The target is an SH2 domain-containing protein from Atherinomorphae, possibly just one domain of it: MVQLPDSVFIESTETSFVEKLFKDEPIPPQDGLYGIRNSGTKTSKVLVVWDTSIGKARNYRLFEENGCIFLESELTFPNLSALIEHYHCHPLPHHGSLCLQKPYSRTLSF

The starting design is a 92-residue minibinder: SEEIRRLIRLVERILRRIREIARYNEEARRLMSLFIQVRDIFRESLENPDNELEPEELERVKRILRRLRRKYRRLLRDLRSGRGGGSGSNNQ

In silico complex, binder last:
């Protein structure tokens, strides 16, 4: 039962904006730091995950079917929390060792 | 990028057809939503370099699209044979 801070939902359609948010925090982004942005048409969501080995974020588009959500059609989840819990313990598709770790949590600014 | 433009046209052709079925068929409505998501992914990749699909990502989306197309064809077959509304005499 994973609870996500509101800050993990980032109102942007661009990965570069999310990467800037990650890099602007006082602590450098670590493997598996993630946020969720809108697709360019705002009809779907994109899971954006920091990968230190390349110094960039990777994009995993979230698909929804029959009330289920997935990154690849072979493995579906009943909701976003379940998907995140699974990939916290298992590598993301196409990566042998990158898992979801911390949700993006904005340091309060004034 | 000719490939992505062709894929967009393919998906849009499917969307125009499935929209009519989605008025009365829940599975068609769900498939339509997924085809829209795929089209949006392809459109984004052309409109913004920041959203460009890496080769691995493109292949993932194409694999999903292939599965959606198979489901769509199956739906059409089922509707013609199972729900075609009494006038489908060739089914029996």
């Amino acid at each position: 039962m994973v609870q996500l801070p509101d800050s993990v939902f980032i109102e942007s359609t661009e990965t570069s904006f999310v990467e800037k948010l990650f890099k602007d925090e006082p602590i450098p982004p670590q493997d598996g730091l993630y946020g969720i942005r809108n697709s360019g048409t705002k009809t779907s969501k994109v899971l954006v995950v920091w990968d230190t080995s390349i110094g960039k974020a990777r994009n995993y588009r979230l698909f929804e079917e029959n009330g289920c959500i997935f990154l690849e059609s072979e493995l579906t989840f009943p909701n976003l929390s379940a998907l995140i819990e699974h990939y916290h313990c298992h590598p993301l598709p196409h990566h042998g060792s990158l898992c979801l770790q911390k949700p993006y949590s904005r340091t309060l600014s004034f | 990028s000719e490939e992505i433009r062709r894929l967009i046209r393919l998906v849009e052709r499917i969307l125009r057809r499935i929209r009519e079925i989605a008025r009365y068929n829940e599975e068609a409505r769900r498939l339509m939503s997924l085809f829209i998501q795929v089209r949006d992914i392809f459109r984004e990749s052309l409109e913004n370099p920041d959203n460009e699909l890496e080769p691995e990502e493109l292949e993932r989306v194409k694999r999903i699209l292939r599965r959606l197309r198979r489901k769509y064809r199956r739906l059409l077959r089922d509707l013609r044979s199972g729900r075609g509304g009494g006038s489908g005499s060739n089914n029996q």

The target site includes a polar loop from Ser39 to Thr41, the basic residues Arg37, Arg58 and Arg61, and the aromatic Phe63 and Phe70 beside several glutamates. The binder faces it with its second and third helices and their connecting loop. All structures and binding changes here are computed rather than measured. Each variant mutates the parent, meaning the best binder so far, and only an improvement replaces it.

## Position 57

Binder Glu57, in helix 3, only grazes target Asn59. Is p.Glu57Tyr one to keep or toss? Toss; predicted binding worsens. The variant has no reliable pose, and the original light contact does not explain the loss.

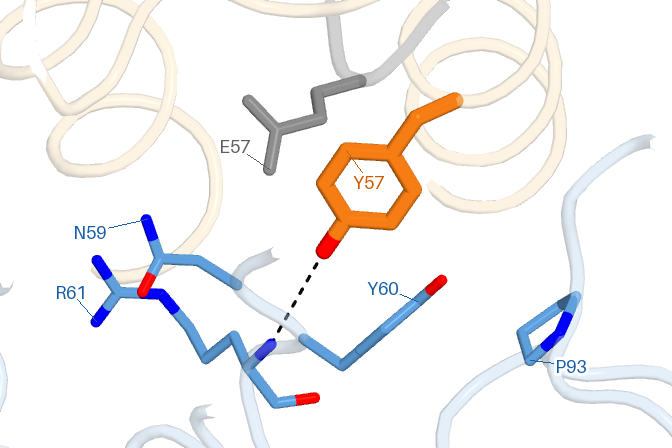
Mutation p.Glu57Tyr, with the old side chain gray, the new one orange, and target Asn59, Tyr60 and Arg61 blue. The close-ups each come from a single predicted structure, whose polar contacts are dashed; the text follows the consensus of the predictions, so the two can differ.

## Position 64

Binder Ile64, in helix 3, rests against target Phe63. Does p.Ile64Glu enhance binding? Yes, predicted binding improves, and this becomes the parent. Glutamate keeps that contact and adds hydrogen bonds to target Ser73, which may explain the gain. Elsewhere, binder Glu56 gains a salt bridge to target Arg58.

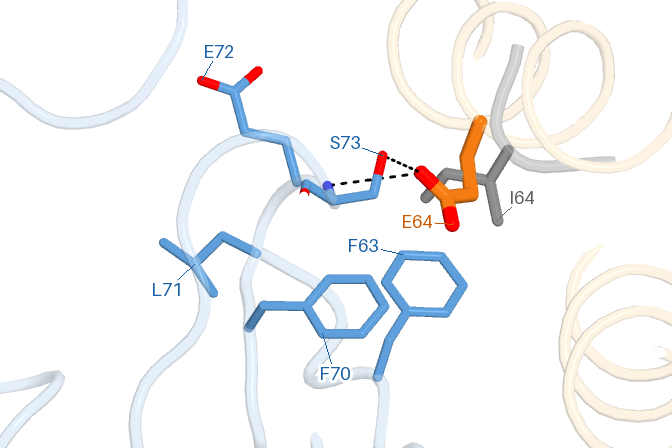
Mutation p.Ile64Glu beside target Phe63, Phe70 and Ser73.

## Positions 37 and 40

In helix 2, binder Gln37 touches target Phe63 and hydrogen-bonds to the target's Glu64 backbone, while binder Asp40 bonds to target Thr43. Is p.Gln37Thr with p.Asp40Gln harmful or helpful? Harmful, by prediction. No dependable pose emerges, and either mutation could be disrupting a hydrogen bond.

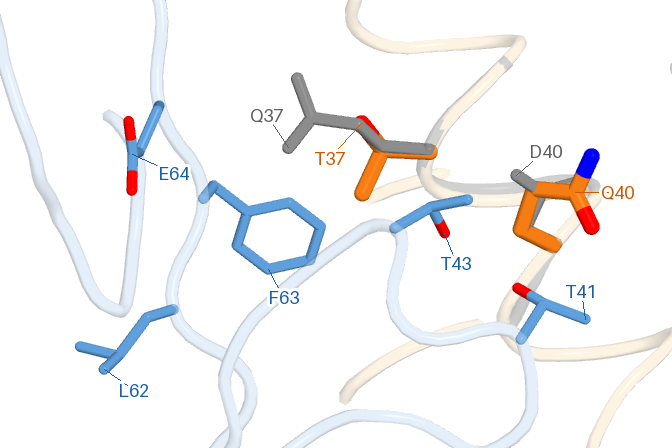
Mutations p.Gln37Thr and p.Asp40Gln near target Thr43, Phe63 and Glu64.

## Positions 30 and 60

Binder Arg30 lies against target Glu65 and Asn66; binder Arg60 meets target Tyr60, His94 and the Asn59 backbone. Does p.Arg30Glu with p.Arg60Lys at least match the parent? No, predicted binding falls far short, with no trustworthy pose. An acid near target Glu65 might be repelled, but this pair cannot separate the two effects.

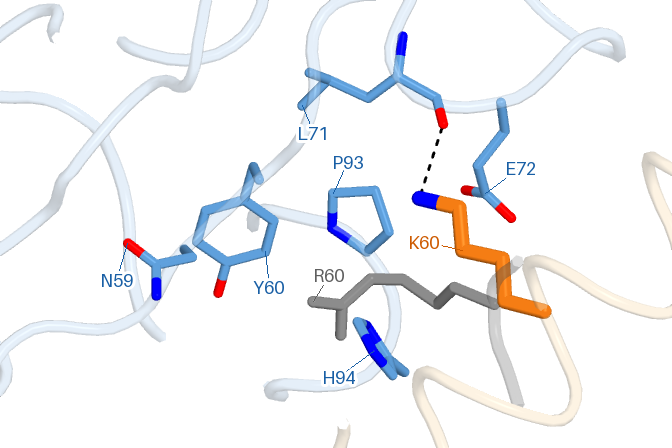
Mutation p.Arg60Lys near target Asn59, Tyr60 and His94.

## Position 54

Glu54, in the binder's loop, forms a salt bridge with target Lys56. Keep or toss p.Glu54Asp? Either; predicted binding is about the same, so the parent stays. The shorter acid pairs with target Arg58 instead, apparently an even trade.

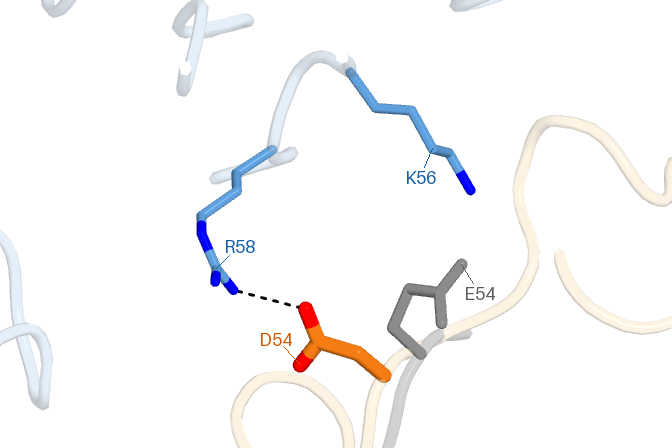
Mutation p.Glu54Asp with target Lys56 and Arg58.

## Position 44

Binder Glu44, in helix 2, pairs with target Arg37 and Arg61 and nestles against target Ser39 and Gly40. Does p.Glu44Arg enhance binding? No, it sharply reduces predicted binding. The pose is uncertain, but a positive charge between two target arginines probably turns attraction into repulsion.

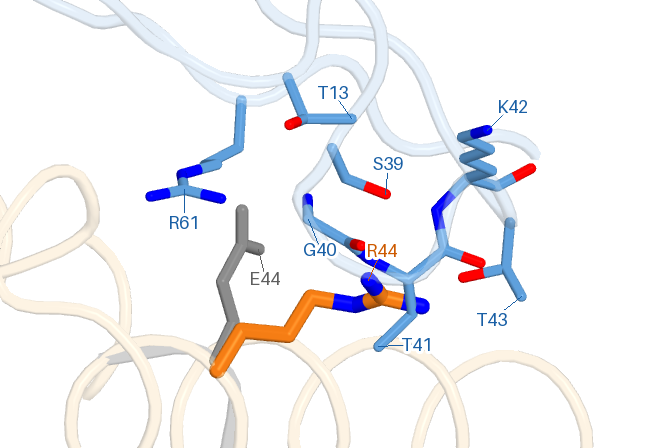
Mutation p.Glu44Arg laid onto the parent's pose, near target Ser39, Gly40 and Arg61.

## Positions 37 and 60

Binder Gln37 and Arg60 hydrogen-bond to the target backbone at Glu64 and Asn59, respectively. Does p.Gln37Ser with p.Arg60Lys harm or help? It greatly harms the modelled complex, leaving no reliable placement. Both replacements are shorter and might not reach their partners, though neither is isolated here.

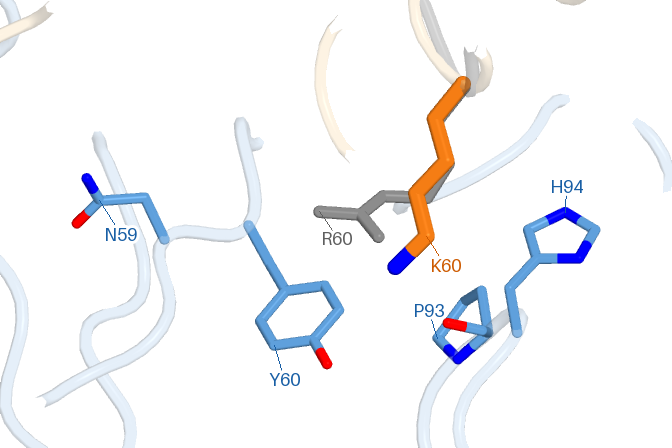
Mutation p.Arg60Lys overlaid on the parent's pose, beside target Asn59, Tyr60 and His94.

## Position 57

In this parent, binder Glu57 forms a salt bridge with target Arg61. Is p.Glu57Ile at least as good? No, it falls far short in predicted binding. The pose is unresolved; losing an acid beside a basic patch may explain both this result and the earlier one with tyrosine.

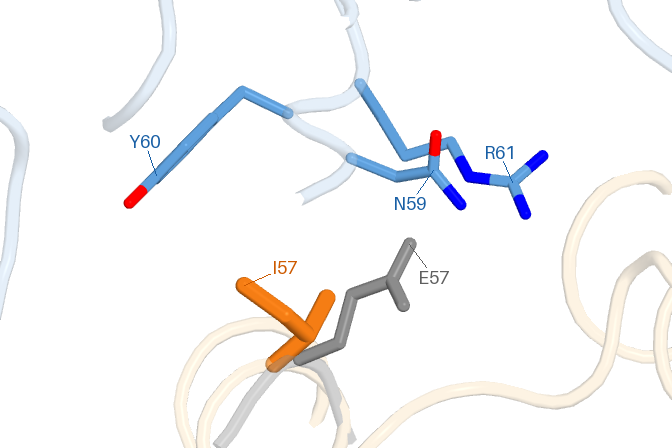
Mutation p.Glu57Ile laid onto the parent's pose, near target Asn59, Tyr60 and Arg61.

## Positions 53 and 64

Binder Leu53, in the loop, brushes target Arg61, while binder Glu64 contacts target Phe63 and Ser73. Keep or toss p.Leu53Thr with p.Glu64Ser? Toss; predicted binding is much worse, with no settled pose. Serine may be too small to span the glutamate's contacts, although the loop mutation could contribute.

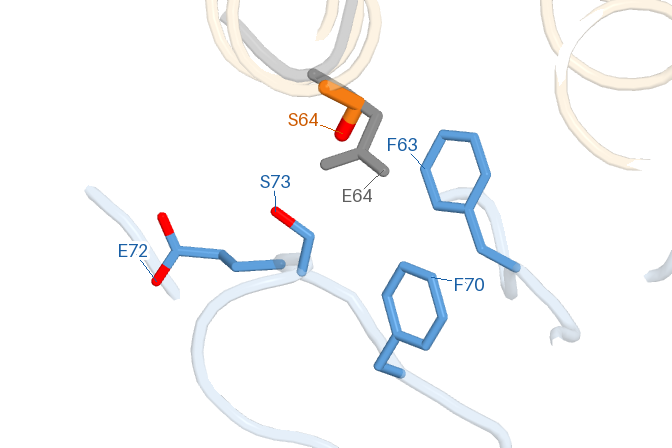
Mutation p.Glu64Ser beside target Phe63, Phe70 and Ser73.

## Position 64

Binder Glu64 leans on target Phe63 and hydrogen-bonds to target Ser73. Does p.Glu64Arg strengthen binding? No, computed binding drops steeply. The variant cannot be placed confidently, but a long, positively charged side chain may fit poorly beside this aromatic patch.

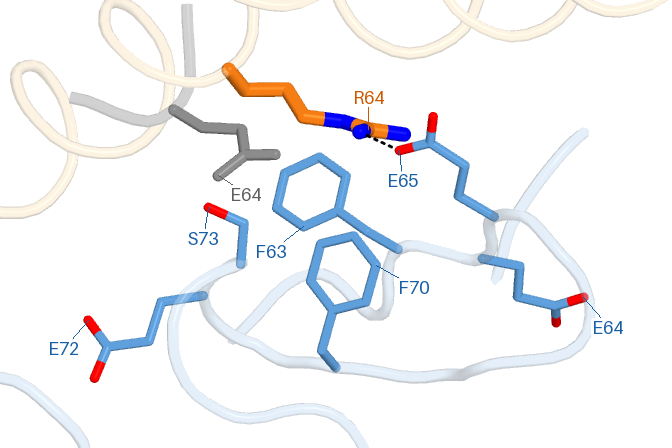
Mutation p.Glu64Arg near target Phe63, Phe70 and Ser73.

## Positions 56 and 57

Binder Glu56 and Glu57 form salt bridges with target Arg58 and Arg61, respectively. Is p.Glu56Met with p.Glu57Ala harmful or helpful? Very harmful to predicted binding, and the pose is uncertain. Neither replacement can pair with arginine, though the earlier variants suggest that losing binder Glu57 could be enough.

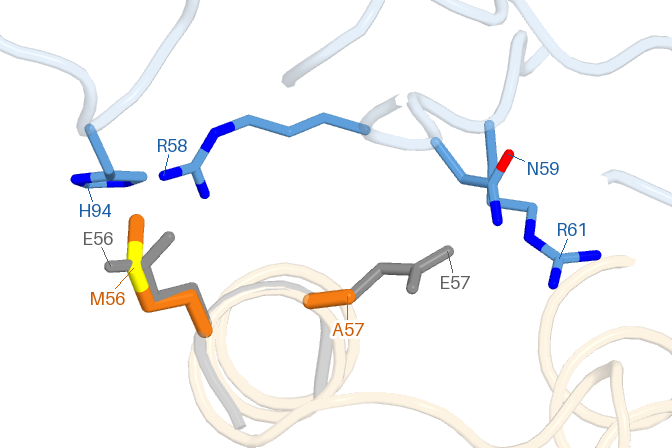
Mutations p.Glu56Met and p.Glu57Ala overlaid on the parent's pose, near target Arg58 and Arg61.

## Position 44

Binder Glu44 links target Arg37, Arg61 and the Gly40 backbone. Does p.Glu44Ser clear the bar set by the parent? No, predicted binding falls short. Serine hydrogen-bonds to the target's Ser39 backbone but loses both salt bridges. Being neutral, it presumably avoids the repulsion that arginine would face.

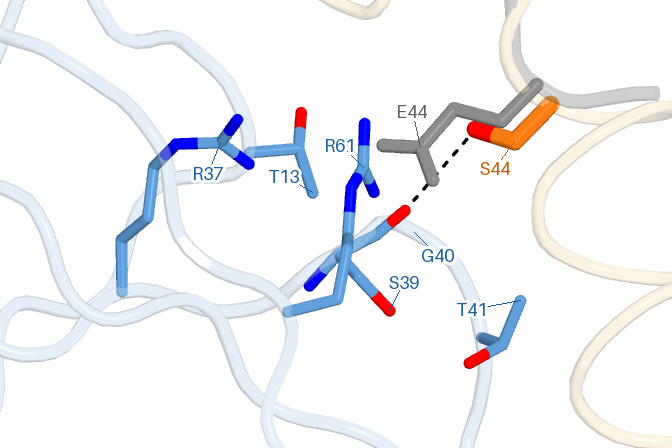
Mutation p.Glu44Ser with target Arg37, Ser39 and Arg61.

## Position 60

Binder Arg60, in helix 3, lies against target Tyr60 and His94 and bonds to the target's Asn59 backbone. Keep or toss p.Arg60Lys alone? Toss; predicted binding worsens greatly, with no dependable pose. Charge is preserved, so arginine's flat, hydrogen-bonding guanidinium group probably matters. This mutation could account for both earlier losses that include it.

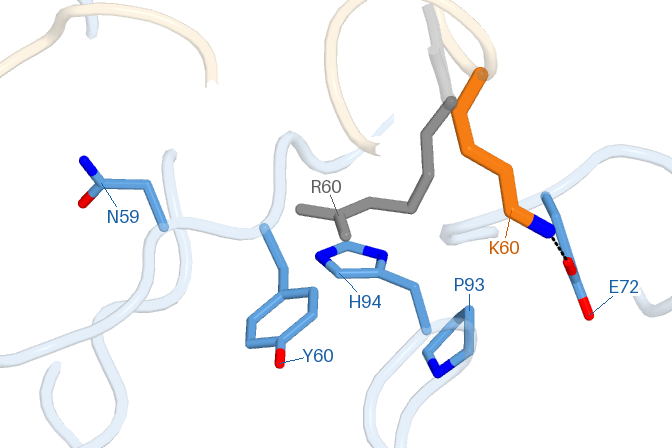
Mutation p.Arg60Lys beside target Tyr60, Pro93 and His94.

## Position 34

Binder Leu34, in helix 2, sits against target Glu65 and Phe70. Is p.Leu34His harmful or helpful? Harmful to the modelled complex. Histidine gains a hydrogen bond to the target's Glu64 backbone but loses target Phe70, apparently a poor exchange for hydrophobic contact.

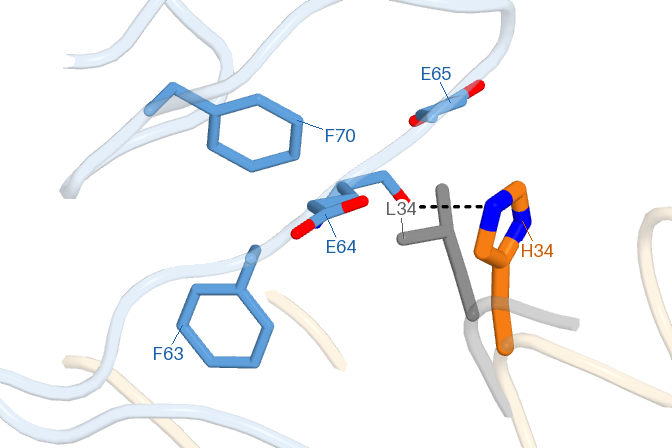
Mutation p.Leu34His near target Glu64, Glu65 and Phe70.

## Positions 56 and 57

Binder Glu56 and Glu57 still pair with target Arg58 and Arg61. Does p.Glu56Trp with p.Glu57Gln harm or help? It harms predicted binding, and no clear pose results. Removing the charge at binder position 57 is again a plausible cause, as is tryptophan's bulk.

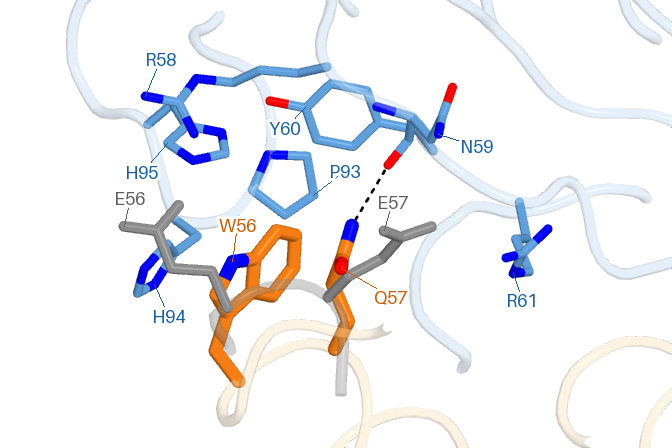
Mutations p.Glu56Trp and p.Glu57Gln near target Arg58, Arg61 and His94.

## Positions 41 and 56

Binder Ile41, in helix 2, touches target Arg61 and Phe63, while binder Glu56 pairs with target Arg58. Does p.Ile41Thr with p.Glu56Gln at least match the parent? Yes, it far surpasses it in predicted binding and becomes the new parent.

The threonine hydrogen-bonds to target Arg61, the glutamine only skims target Arg58 and His94, and binder Glu44 gains hydrogen bonds to target Thr41 while losing its bridge to target Arg37. This rearranged polar network may explain the gain, but neither mutation can be credited alone.

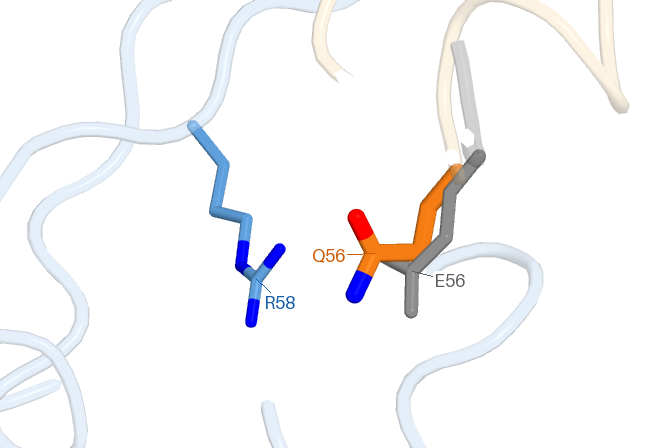
Mutation p.Glu56Gln beside target Arg58.

## Position 67

Binder Arg67, in helix 3, now makes only glancing contact with target Ser73 and Glu74. Keep or toss p.Arg67Ser? Keep; predicted binding improves, giving a new parent. Serine hardly reaches target Ser73, but binder Glu64 now settles against that residue, perhaps because a bulky neighbour is gone.

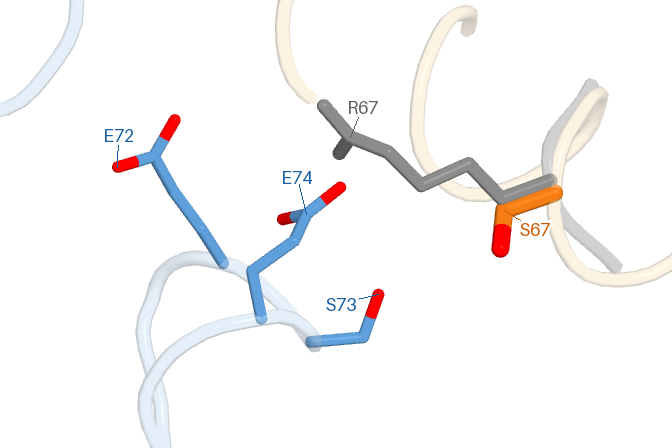
Mutation p.Arg67Ser near target Glu72, Ser73 and Glu74.

## Position 34

Binder Leu34 still contacts target Glu65 and Phe70. Does p.Leu34Val enhance binding? No, it greatly reduces predicted binding. The shorter valine reaches only target Glu65. As with histidine, losing contact with target Phe70 is the likely cost.

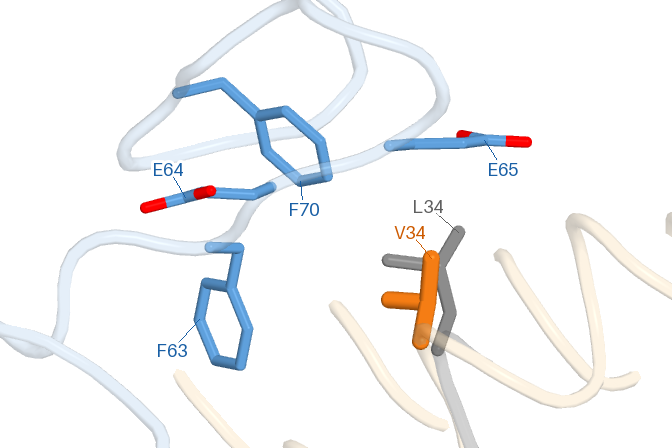
Mutation p.Leu34Val beside target Glu65 and Phe70.

## Positions 34 and 64

Binder Leu34 touches target Glu65 and Phe70; binder Glu64 contacts target Glu72 and Ser73, close to the like charge of target Glu74. Is p.Leu34Val with p.Glu64Ile harmful or helpful? Helpful to predicted binding, and both are carried forward.

Valine again touches only target Glu65, but isoleucine covers target Phe63 and Phe70. Since valine alone does badly, the rescue comes from isoleucine, probably by restoring contact with target Phe70 and removing charge repulsion.

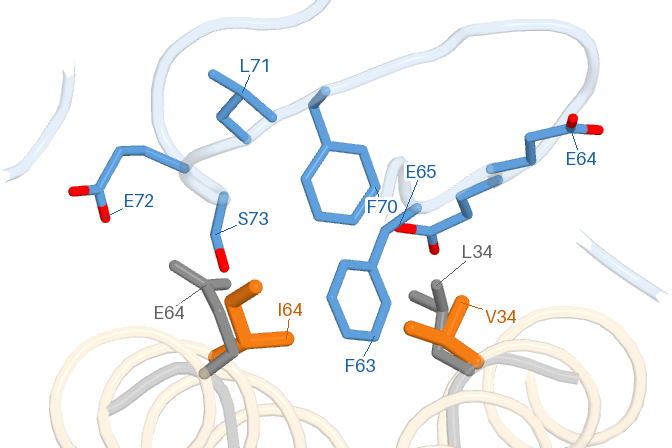
Mutations p.Leu34Val and p.Glu64Ile with target Phe63, Glu65 and Phe70.

## What the predictions favor

The best design overall carries p.Leu34Val, p.Ile41Thr, p.Glu56Gln and p.Arg67Ser, with position 64 back at isoleucine: SEEIRRLIRLVERILRRIREIARYNEEARRLMSVFIQVRDTFRESLENPDNELEPQELERVKRILRSLRRKYRRLLRDLRSGRGGGSGSNNQ

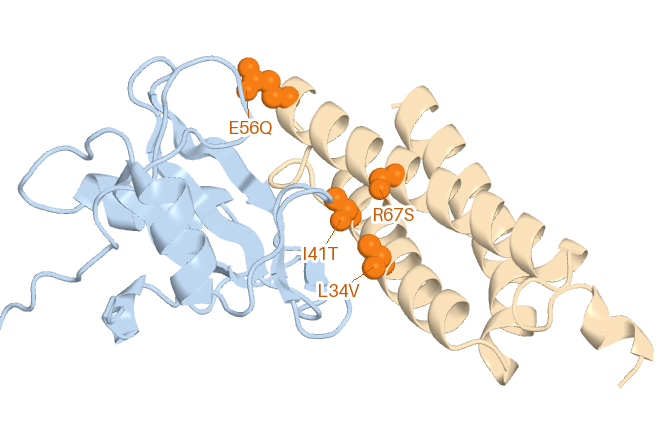
The final complex, with the target pale blue, the binder pale orange and side chains that differ from the start as orange spheres.

The predictions favor glutamate at binder positions 44 and 57, around the target's polar loop and Arg61, and arginine at binder position 60, which finally bonds to the target backbone at Arg61 and Leu71. Binder Thr41 and Gln56 are favored as a pair, and a small serine is preferred to arginine at 67. Binder Gln37 retains its backbone hydrogen bond, though it is never tested alone, and position 54 accepts either acid.

The target's aromatic patch appears to need hydrophobic cover, with Phe70 reached by either binder Leu34 or Ile64, so those positions are best chosen together. In the binder, the predictions argue against arginine at 44 or 64, lysine at 60, removing the acid at 44 or 57, and shortening Leu34 when nothing else covers target Phe70.